Designing a minibinder against a class E sortase

Picture a proline set in a β-strand. Its ring closes back onto the backbone, leaving a small nonpolar surface and no amide hydrogen to offer. You find one in our target, a class E sortase from Propionibacteriales, whose sequence here may be just one domain.

The target: MVGEDVVALIRIPRFGDDYIIPVLEGTGDKVLGEGLGHFDDTAAPGQEGNFAVAGHRVTHGEPFRNMPKLEKGDQIIVETREATYTYGLINGGDSLEVTSQAGWVLDPLPKNPDGGFEPEQVPGSKLLTLIACAEVFHTDNRLIAFGELVETTPRG

The starting binder, a helical protein of 81 residues: MDVWEEFKEEFKDEPGYKFLEKPLKTMVFILEIYADASKEQLTKLLKRYIERALSELKNPKFKKAVKDILFPEMKKLLKSR

Backbone model:
């Protein structure tokens, strides 16, 4: 087998019961051409901090094609070898758009420098960030959805 | 030898060529995640995943070639459990 290791599967019920997409480690062009990429300097699923993943909306299989249809409260289900982590979105998938330079969305506890939407500033939060772009990850504006961990179900 | 290398060479110019390596790794990961599921439950899940992956492909010859790799591989993986 070739390519990067799969570190998680993501299910998104809003996108259908059959929506299952792998998350690979890293966000280089090779990874994002194969699925979703985990920002390797951000938290692992279920941990304190911010589990941040990126995906394309328009190209490379369009894993986040339906990102704008996500609503506050929607579930993002992250399956790992250790557990199932269920996150609830705290904003809609078309409600926050930032430039490719907005590194703050990857911070362990993102704080919006423009005074716009941001997660509640509670130390120790267990967050998720979905980042969707239209083409090449670094060249366009990005849709951002934040989630909070609401349930951990240990595997087995 | 191998069927995978021949497949990659024949279809290297198809849009989404690199996407095809992911389904094989994903099936292995699914089997690891759902280790306690019955063979029947896993078969349904893997078939659903494969069919979804195939639905994203537009070229019929390419789609058939992918199907002819993924379903036999699914059956092999399920048999080894």
């Amino acid at each position: 087998m070739v390519g990067e290791d799969v570190v998680a599967l993501i299910r998104i019920p809003r996108f259908g019961d059959d929506y299952i997409i792998p998350v690979l480690e890293g966000t280089g062009d090779k990874v994002l051409g194969e699925g979703l990429g985990h920002f390797d300097d951000t938290a692992a699923p279920g941990q304190e901090g911010n589990f941040a993943v990126a995906g394309h909306r328009v190209t490379h299989g369009e894993p986040f094609r339906n990102m704008p249809k996500l609503e506050k409260g929607d579930q993002i289900i992250v399956e790992t070898r250790e557990a199932t982590y269920t996150y609830g979105l705290i904003n809609g998938g078309d409600s926050l758009e930032v430039t490719s330079q907005a590194g703050w969305v990857l911070d362990p506890l993102p704080k919006n420098p423009d005074g716009g939407f941001e997660p509640e500033q509670v130390p120790g939060s267990k967050l998720l960030t979905l980042i969707a772009c239209a083409e090449v990850f670094h060249t366009d504006n990005r849709l951002i959805a934040f989630g909070e961990l609401v349930e951990t179900t240990p595997r087995g | 030898m191998d069927v995978w290398e021949e497949f990659k060479e024949e279809f290297k110019d198809e849009p989404g060529y690199k996407f095809l390596e992911k389904p094989l790794k994903t099936m292995v990961f699914i089997l690891e995640i759902y280790a306690d599921a019955s063979k029947e439950q896993l078969t349904k899940l893997l078939k659903r995943y494969i069919e979804r992956a195939l639905s994203e492909l537009k070229n019929p010859k390419f789609k058939k070639a992918v199907k002819d790799i993924l379903f036999p591989e699914m059956k092999k993986l399920l048999k080894s459990r």

Every structure and every change in binding here is computed, not measured. Each step mutates the best design so far, which we call the parent, and is compared with it. At the outset, the model cannot confidently place the binder on the target.

Step 1. When you put phenylalanine 19 to leucine and tyrosine 34 to histidine into the binder, predicted affinity holds about level. Both sit in helix 2. Leu19 finds no lasting contact, and His34 only grazes the target's Arg11 and Glu79. We keep the starting design.

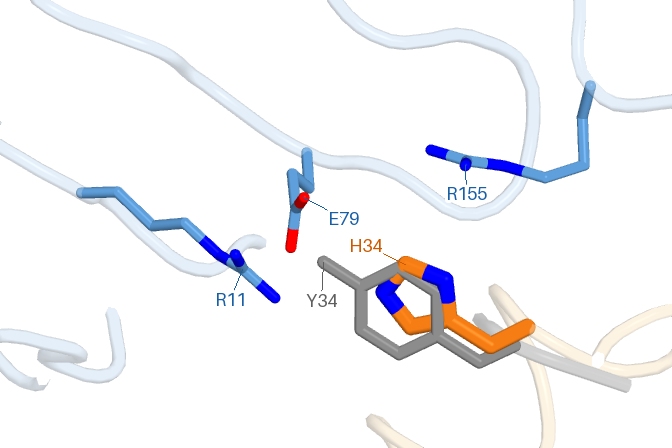
Tyrosine 34 to histidine near target Arg11, Glu79 and Arg155, with the old side chain gray, the new one orange and the target blue. These views use one predicted model apiece and draw its polar contacts as dashes; the text counts only contacts that most of the models share.

Step 2. Grafting threonine 26 to valine, phenylalanine 29 to tyrosine and arginine 52 to tryptophan onto the parent improves its predicted grip. We now have a pose. From helix 2, Val26 rests on the target's Pro22, and Tyr29 lies against Val6, Ala8, Leu9 and Arg81. From helix 3, Trp52 covers Ile21, Glu34 and Gly35. Burying nonpolar surface plausibly anchors both helices, though we cannot divide the credit. All three mutations carry forward.

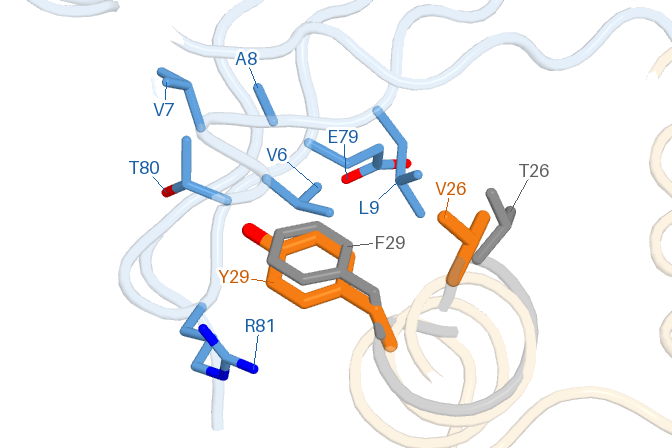
Phenylalanine 29 to tyrosine and threonine 26 to valine, with target Val6 through Leu9 and Arg81.

Step 3. Per the model, tyrosine 29 to lysine, leucine 45 to serine, arginine 48 to phenylalanine and glutamate 56 to alanine probably lower affinity sharply. The pose becomes uncertain. We lose the Tyr29 ring and, in helix 3, the packing of Leu45 on the target's Asp18 and Ile20. Arg48 lay against Asp18 and Tyr19, while Glu56 hardly reached the target. Stripped packing is a likely cause, but no mutation is isolated. The parent stays.

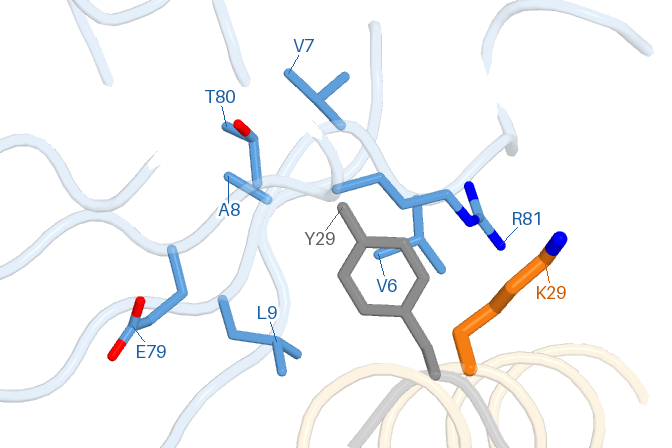
Tyrosine 29 to lysine, laid onto the earlier pose, with target Val6 through Leu9 and Arg81.

Step 4. When you introduce valine 26 to methionine and lysine 44 to threonine, predicted affinity falls steeply. Again there is no reliable placement. Val26 sat on the target's Pro22, where a longer side chain may not fit, and Lys44 made a salt bridge with Asp17 that threonine cannot. Either could matter, and we keep neither.

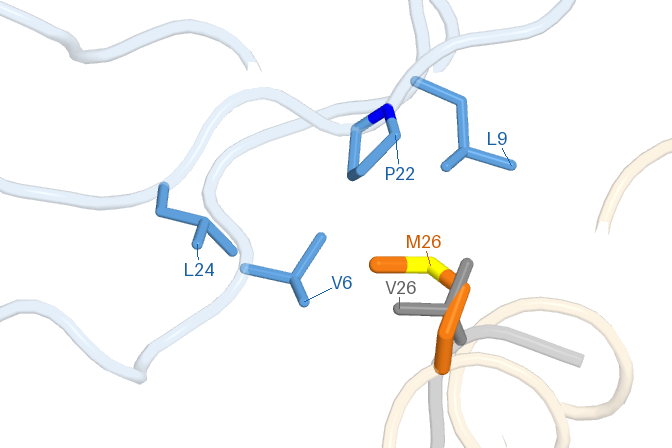
Valine 26 to methionine, with target Val6, Leu9, Pro22 and Leu24.

Step 5. Grafting isoleucine 33 to valine and valine 66 to alanine onto the parent tightens its modelled grip. Val33 keeps the target's Leu9 and Glu79, and its backbone hydrogen bond to Arg155, but lets go of Thr80 and Arg81. Meanwhile the binder's Tyr29 gains a hydrogen bond to the backbone of target Val7. Perhaps the smaller residue lets helix 2 settle, although position 66, away from the interface in helix 4, could contribute. This is our new parent.

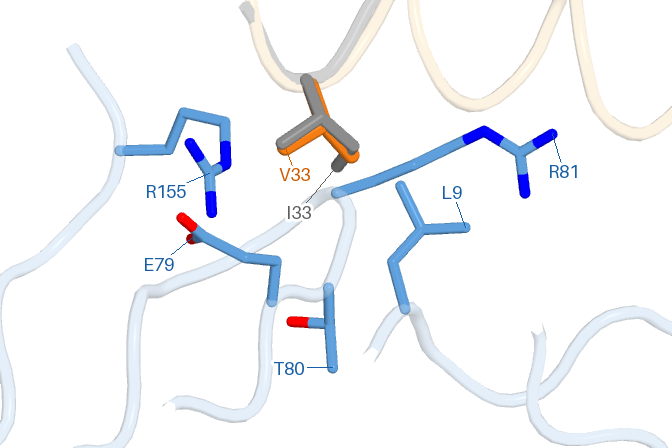
Isoleucine 33 to valine, with target Leu9, Glu79, Thr80, Arg81 and Arg155.

Step 6. Per the model, glutamate 32 to glutamine, aspartate 36 to isoleucine, tryptophan 52 to tyrosine and glutamate 56 to leucine probably cost a great deal of affinity. No dependable pose remains. Glu32 had paired with the target's Arg81, while Trp52 and Glu56 both hydrogen bonded to the backbone of Gly61. Asp36, in a binder loop, had no steady partner. Losing several polar links along with the broad tryptophan ring may be too much. We discard the set.

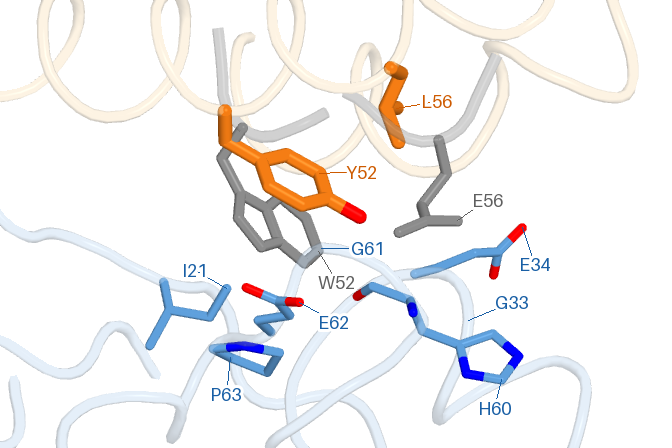
Tryptophan 52 to tyrosine and glutamate 56 to leucine, laid onto the earlier pose, with target Ile21, Glu34, His60 and Gly61.

Step 7. When you put in lysine 22 to valine, leucine 45 to isoleucine and arginine 48 to alanine, predicted affinity barely moves. Val22 gives up salt bridges to the target's Glu4 and Glu34, yet packs against both and against Leu24. Ile45 retains only Ile20, and Ala48 touches Asp18 without the arginine's salt bridge. Those charge pairs may be worth little, or gains and losses may cancel. The parent is unchanged.

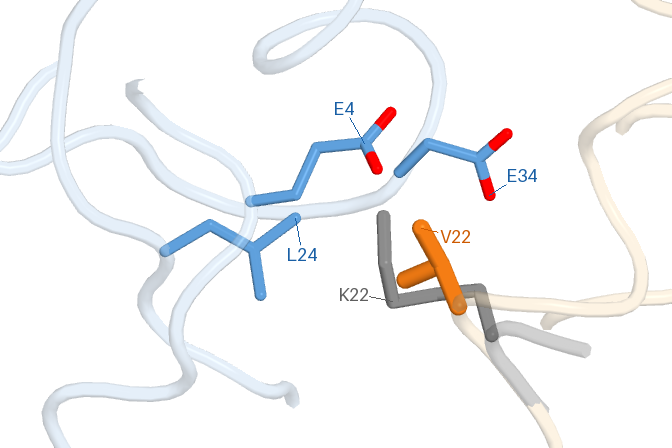
Lysine 22 to valine, with target Glu4, Leu24 and Glu34.

Step 8. Grafting glycine 16 to methionine and lysine 22 to valine onto the parent strengthens its computed grip. Val22 again trades salt bridges for packing, here on the target's Leu24 and Glu34. Met16 makes no steady contact, but replacing a glycine often stabilizes a helix. The contacts alone do not explain the gain. We carry both forward.

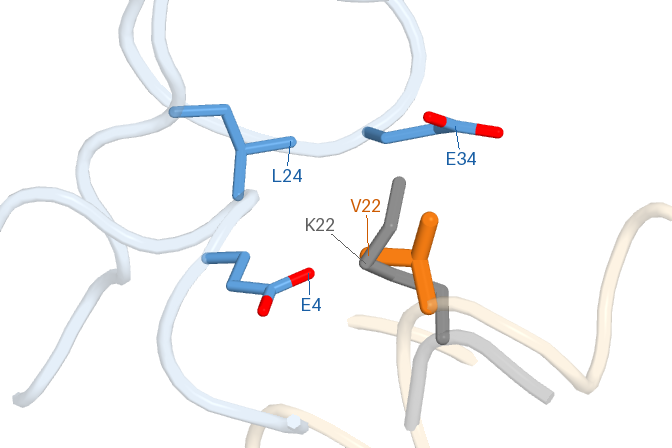
Lysine 22 to valine, shown beside target Glu4, Leu24 and Glu34.

Step 9. Per the model, glutamate 56 to glutamine probably boosts affinity. Here we have a single mutation to credit. In this parent, Glu56 merely brushes the target's Gly33, whereas Gln56 hydrogen bonds to the backbone of Gly61. The binder's Lys25 also gains a bond to the backbone of target Glu4. An amide can donate hydrogen bonds and brings no negative charge toward the target's Glu34, which may be why it suits this spot. Gln56 stays.

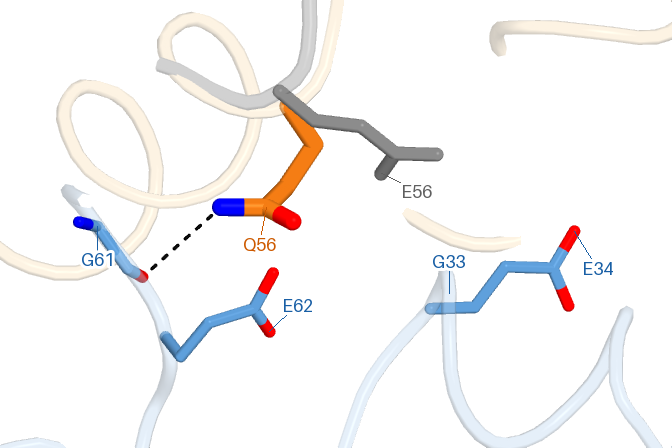
Glutamate 56 to glutamine, with target Gly33, Glu34, Gly61 and Glu62.

Step 10. When you make the mutations tyrosine 29 to glutamine and glutamate 32 to aspartate, predicted affinity drops a long way. Asp32 preserves the salt bridge with the target's Arg81. Gln29, however, loses Ala8 and the hydrogen bond to Val7. Farther off, the binder's Tyr34 and Leu45 lose hold of target Arg11. This suggests that the tyrosine helps seat the whole interface, although the shorter acid could also shift it. We keep the parent.

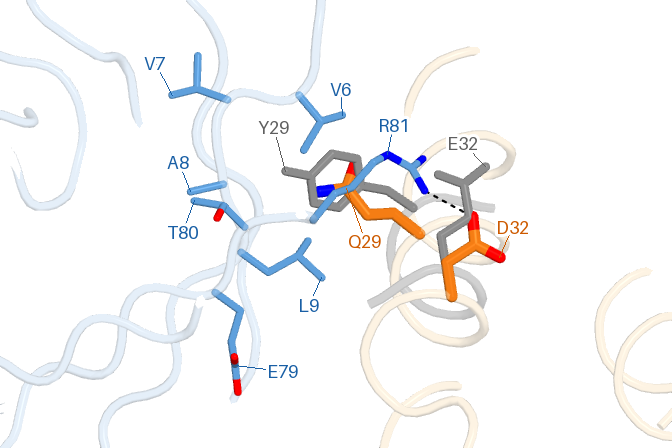
Tyrosine 29 to glutamine and glutamate 32 to aspartate, with target Val6 through Leu9 and Arg81.

Step 11. Grafting tyrosine 29 to alanine and tyrosine 49 to phenylalanine onto the parent greatly loosens its predicted grip. The model can no longer settle on a pose. Phenylalanine keeps the ring that lay on the target's Pro22, but alanine removes both ring and hydroxyl from the patch around Val7 and Leu9. Position 29 is therefore the likelier culprit, and neither mutation is kept.

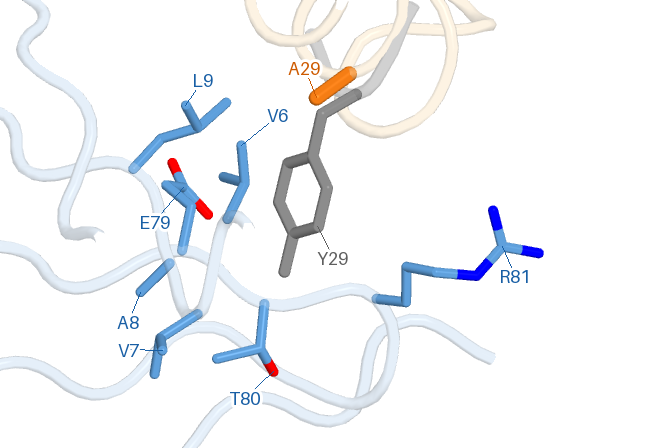
Tyrosine 29 to alanine, with target Val6 through Leu9 and Arg81.

Step 12. Per the model, glutamate 21 to arginine, methionine 27 to leucine, arginine 48 to phenylalanine and alanine 53 to lysine probably raise affinity. Position 21 leaves the target's Met1 for a salt bridge with Glu4, and Lys53, where alanine had no partner, pairs with Glu34. Phe48 covers Asp18, Tyr19 and Ile20 as the arginine did, minus the salt bridge, and Leu27 stays off the interface. The binder's Lys44 loses its bridge to Asp17. Matching the target's acids may help, as may the new ring. All four enter the parent.

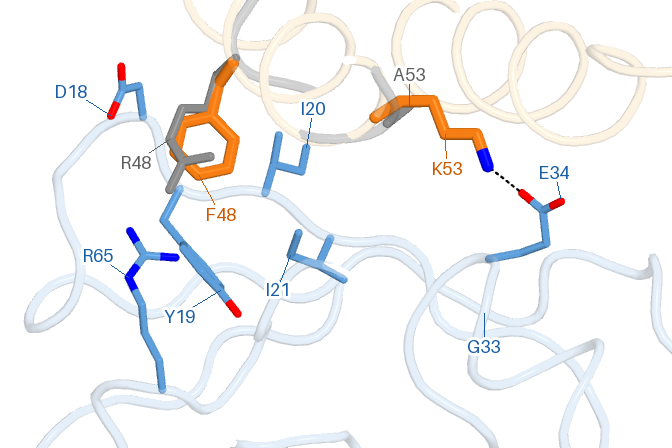
Arginine 48 to phenylalanine and alanine 53 to lysine, with target Asp18, Tyr19, Ile20 and Glu34.

Step 13. When you put phenylalanine 48 to leucine into the binder, predicted affinity falls sharply. Leu48 reaches the target's Asp18 but neither Tyr19 nor Ile20. The binder's Ile30 also slips off Ile20, and Leu45 off Arg11. With only one mutation, the cost belongs to this position. The flat ring seems to support neighboring packing in this parent, even though an earlier one tolerated alanine here alongside other mutations. Phe48 stays.

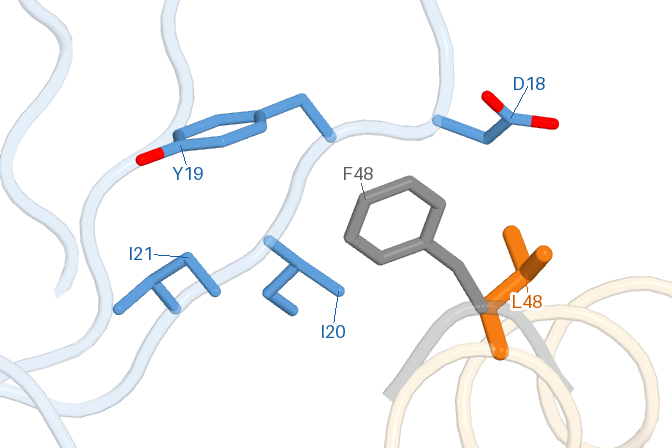
Phenylalanine 48 to leucine, with target Asp18 through Ile21.

Step 14. Grafting phenylalanine 19 to methionine, aspartate 36 to asparagine and phenylalanine 48 to leucine onto the parent weakens its modelled grip severely. The placement turns uncertain. Neither Phe19 nor Asp36 held the target steadily, and Leu48 is costly by itself, so we learn little about the other two. The parent stands.

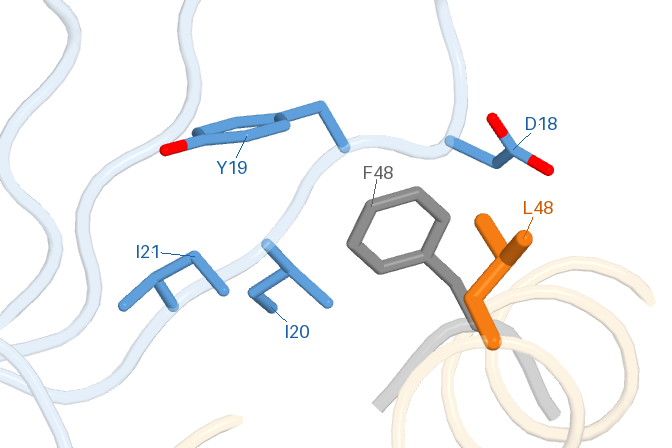
Phenylalanine 48 to leucine, laid onto the earlier pose, with target Asp18 through Ile21.

Step 15. Per the model, valine 3 to leucine, arginine 21 to lysine, phenylalanine 48 to methionine and lysine 67 to tyrosine probably reduce affinity substantially. Yet Lys21 still pairs with the target's Glu4, Met48 still spans Asp18 through Ile20, and positions 3 and 67 lie off the interface. The binder's Tyr34 does lose its hydrogen bond to Arg11. Flexible methionine may be a poor substitute for a ring, but the contacts hardly account for so large a drop. Nothing carries forward.

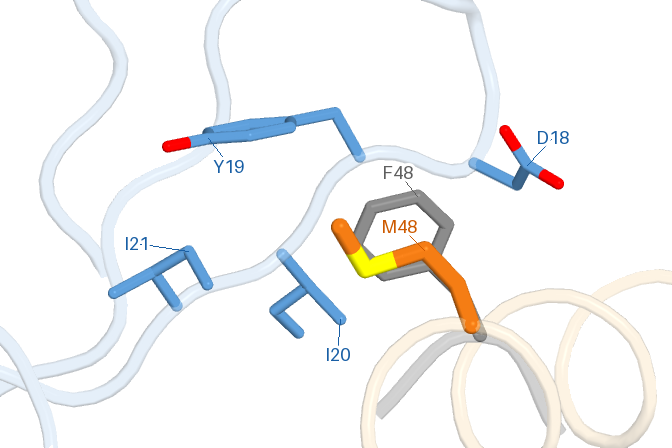
Phenylalanine 48 to methionine, with target Asp18 through Ile21.

Step 16. When you combine glutamate 5 to glycine, phenylalanine 48 to leucine and lysine 67 to tyrosine, predicted affinity falls a great deal. Positions 5 and 67 make no steady contact before or after, though glycine could weaken helix 1. Leu48 again loses the target's Tyr19 and Ile20, and the binder's Ile30 and Tyr34 lose Ile20 and Arg11 respectively. This echoes the lone leucine mutation, and we retain the parent.

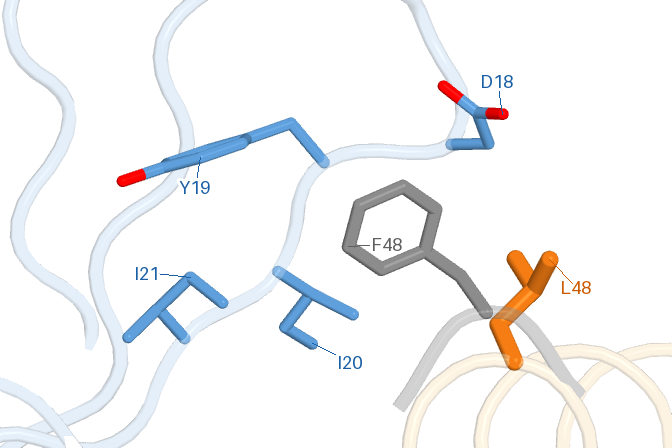
Phenylalanine 48 to leucine, shown beside target Asp18 through Ile21.

Step 17. Grafting leucine 45 to histidine, phenylalanine 48 to leucine and tryptophan 52 to valine onto the parent markedly loosens its predicted grip. His45 keeps only the target's Ile20, which Leu48 loses. Trp52 had stretched across Ile21, Glu34, Gly35, Gly61 and Pro63 and bonded to the Gly61 backbone, whereas Val52 touches just Tyr19. Helix 3 appears to lose much of its footing, though Leu48 alone could explain a large fall. We drop these mutations.

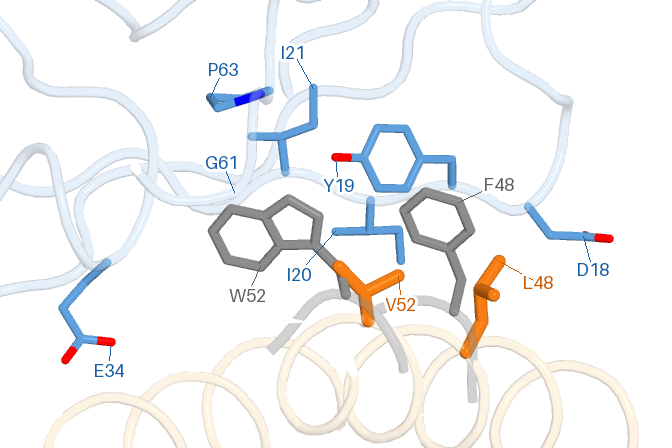
Tryptophan 52 to valine and phenylalanine 48 to leucine, with target Tyr19, Ile20, Ile21, Glu34, Gly61 and Pro63.

Our best design is the one from step 12. It is predicted to bind far better than the start, with a confidently modelled interface.

Its sequence: MDVWEEFKEEFKDEPMYKFLRVPLKVLVYILEVYADASKEQLTKLLKFYIEWKLSQLKNPKFKKAAKDILFPEMKKLLKSR

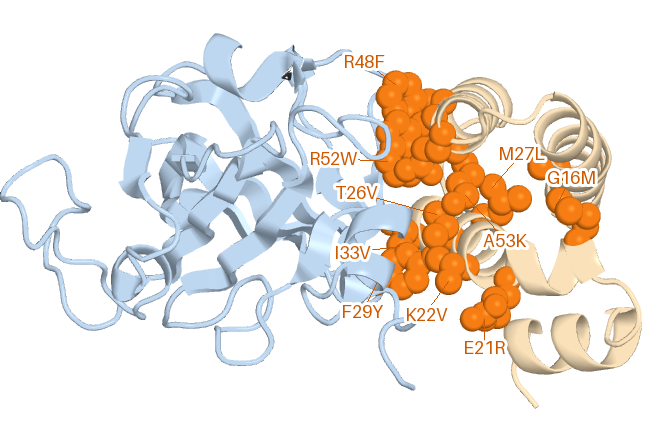
The final complex, with the target pale blue, the binder pale orange and side chains that differ from the start as orange spheres.

So what does this target want? The predictions favor two helices with a nonpolar core of contacts, anchored by aromatic rings. On helix 2, they favor Tyr29, lying on the target's Val6, Ala8 and Leu9 and bonding to the Val7 backbone. Around it go compact valines at 22, 26 and 33, against the target's Leu24, Pro22 and Leu9 respectively. The binder's Ile30 and Tyr34 cover Ile20, with the tyrosine also bonding to Arg11 and Glu79.

On helix 3, they favor Leu45 and Phe48 over the target's Asp18 to Ile20 stretch, Tyr49 on Pro22, and Trp52 reaching from Ile21 to the Gly61 loop. Position 56 does best with a neutral amide that can bond to the target's backbone. At the rim, complementary charges appear useful: the binder's Arg21, Lys53 and Glu32 face Glu4, Glu34 and Arg81.

The predictions argue against leucine at 48 and a return to glutamate at 56, each tested alone. On evidence from combined mutations, they also discourage removing the ring at 29, shrinking Trp52 or lengthening Val26. And they give little reason to guard every salt bridge, since several disappear as the modelled binding improves.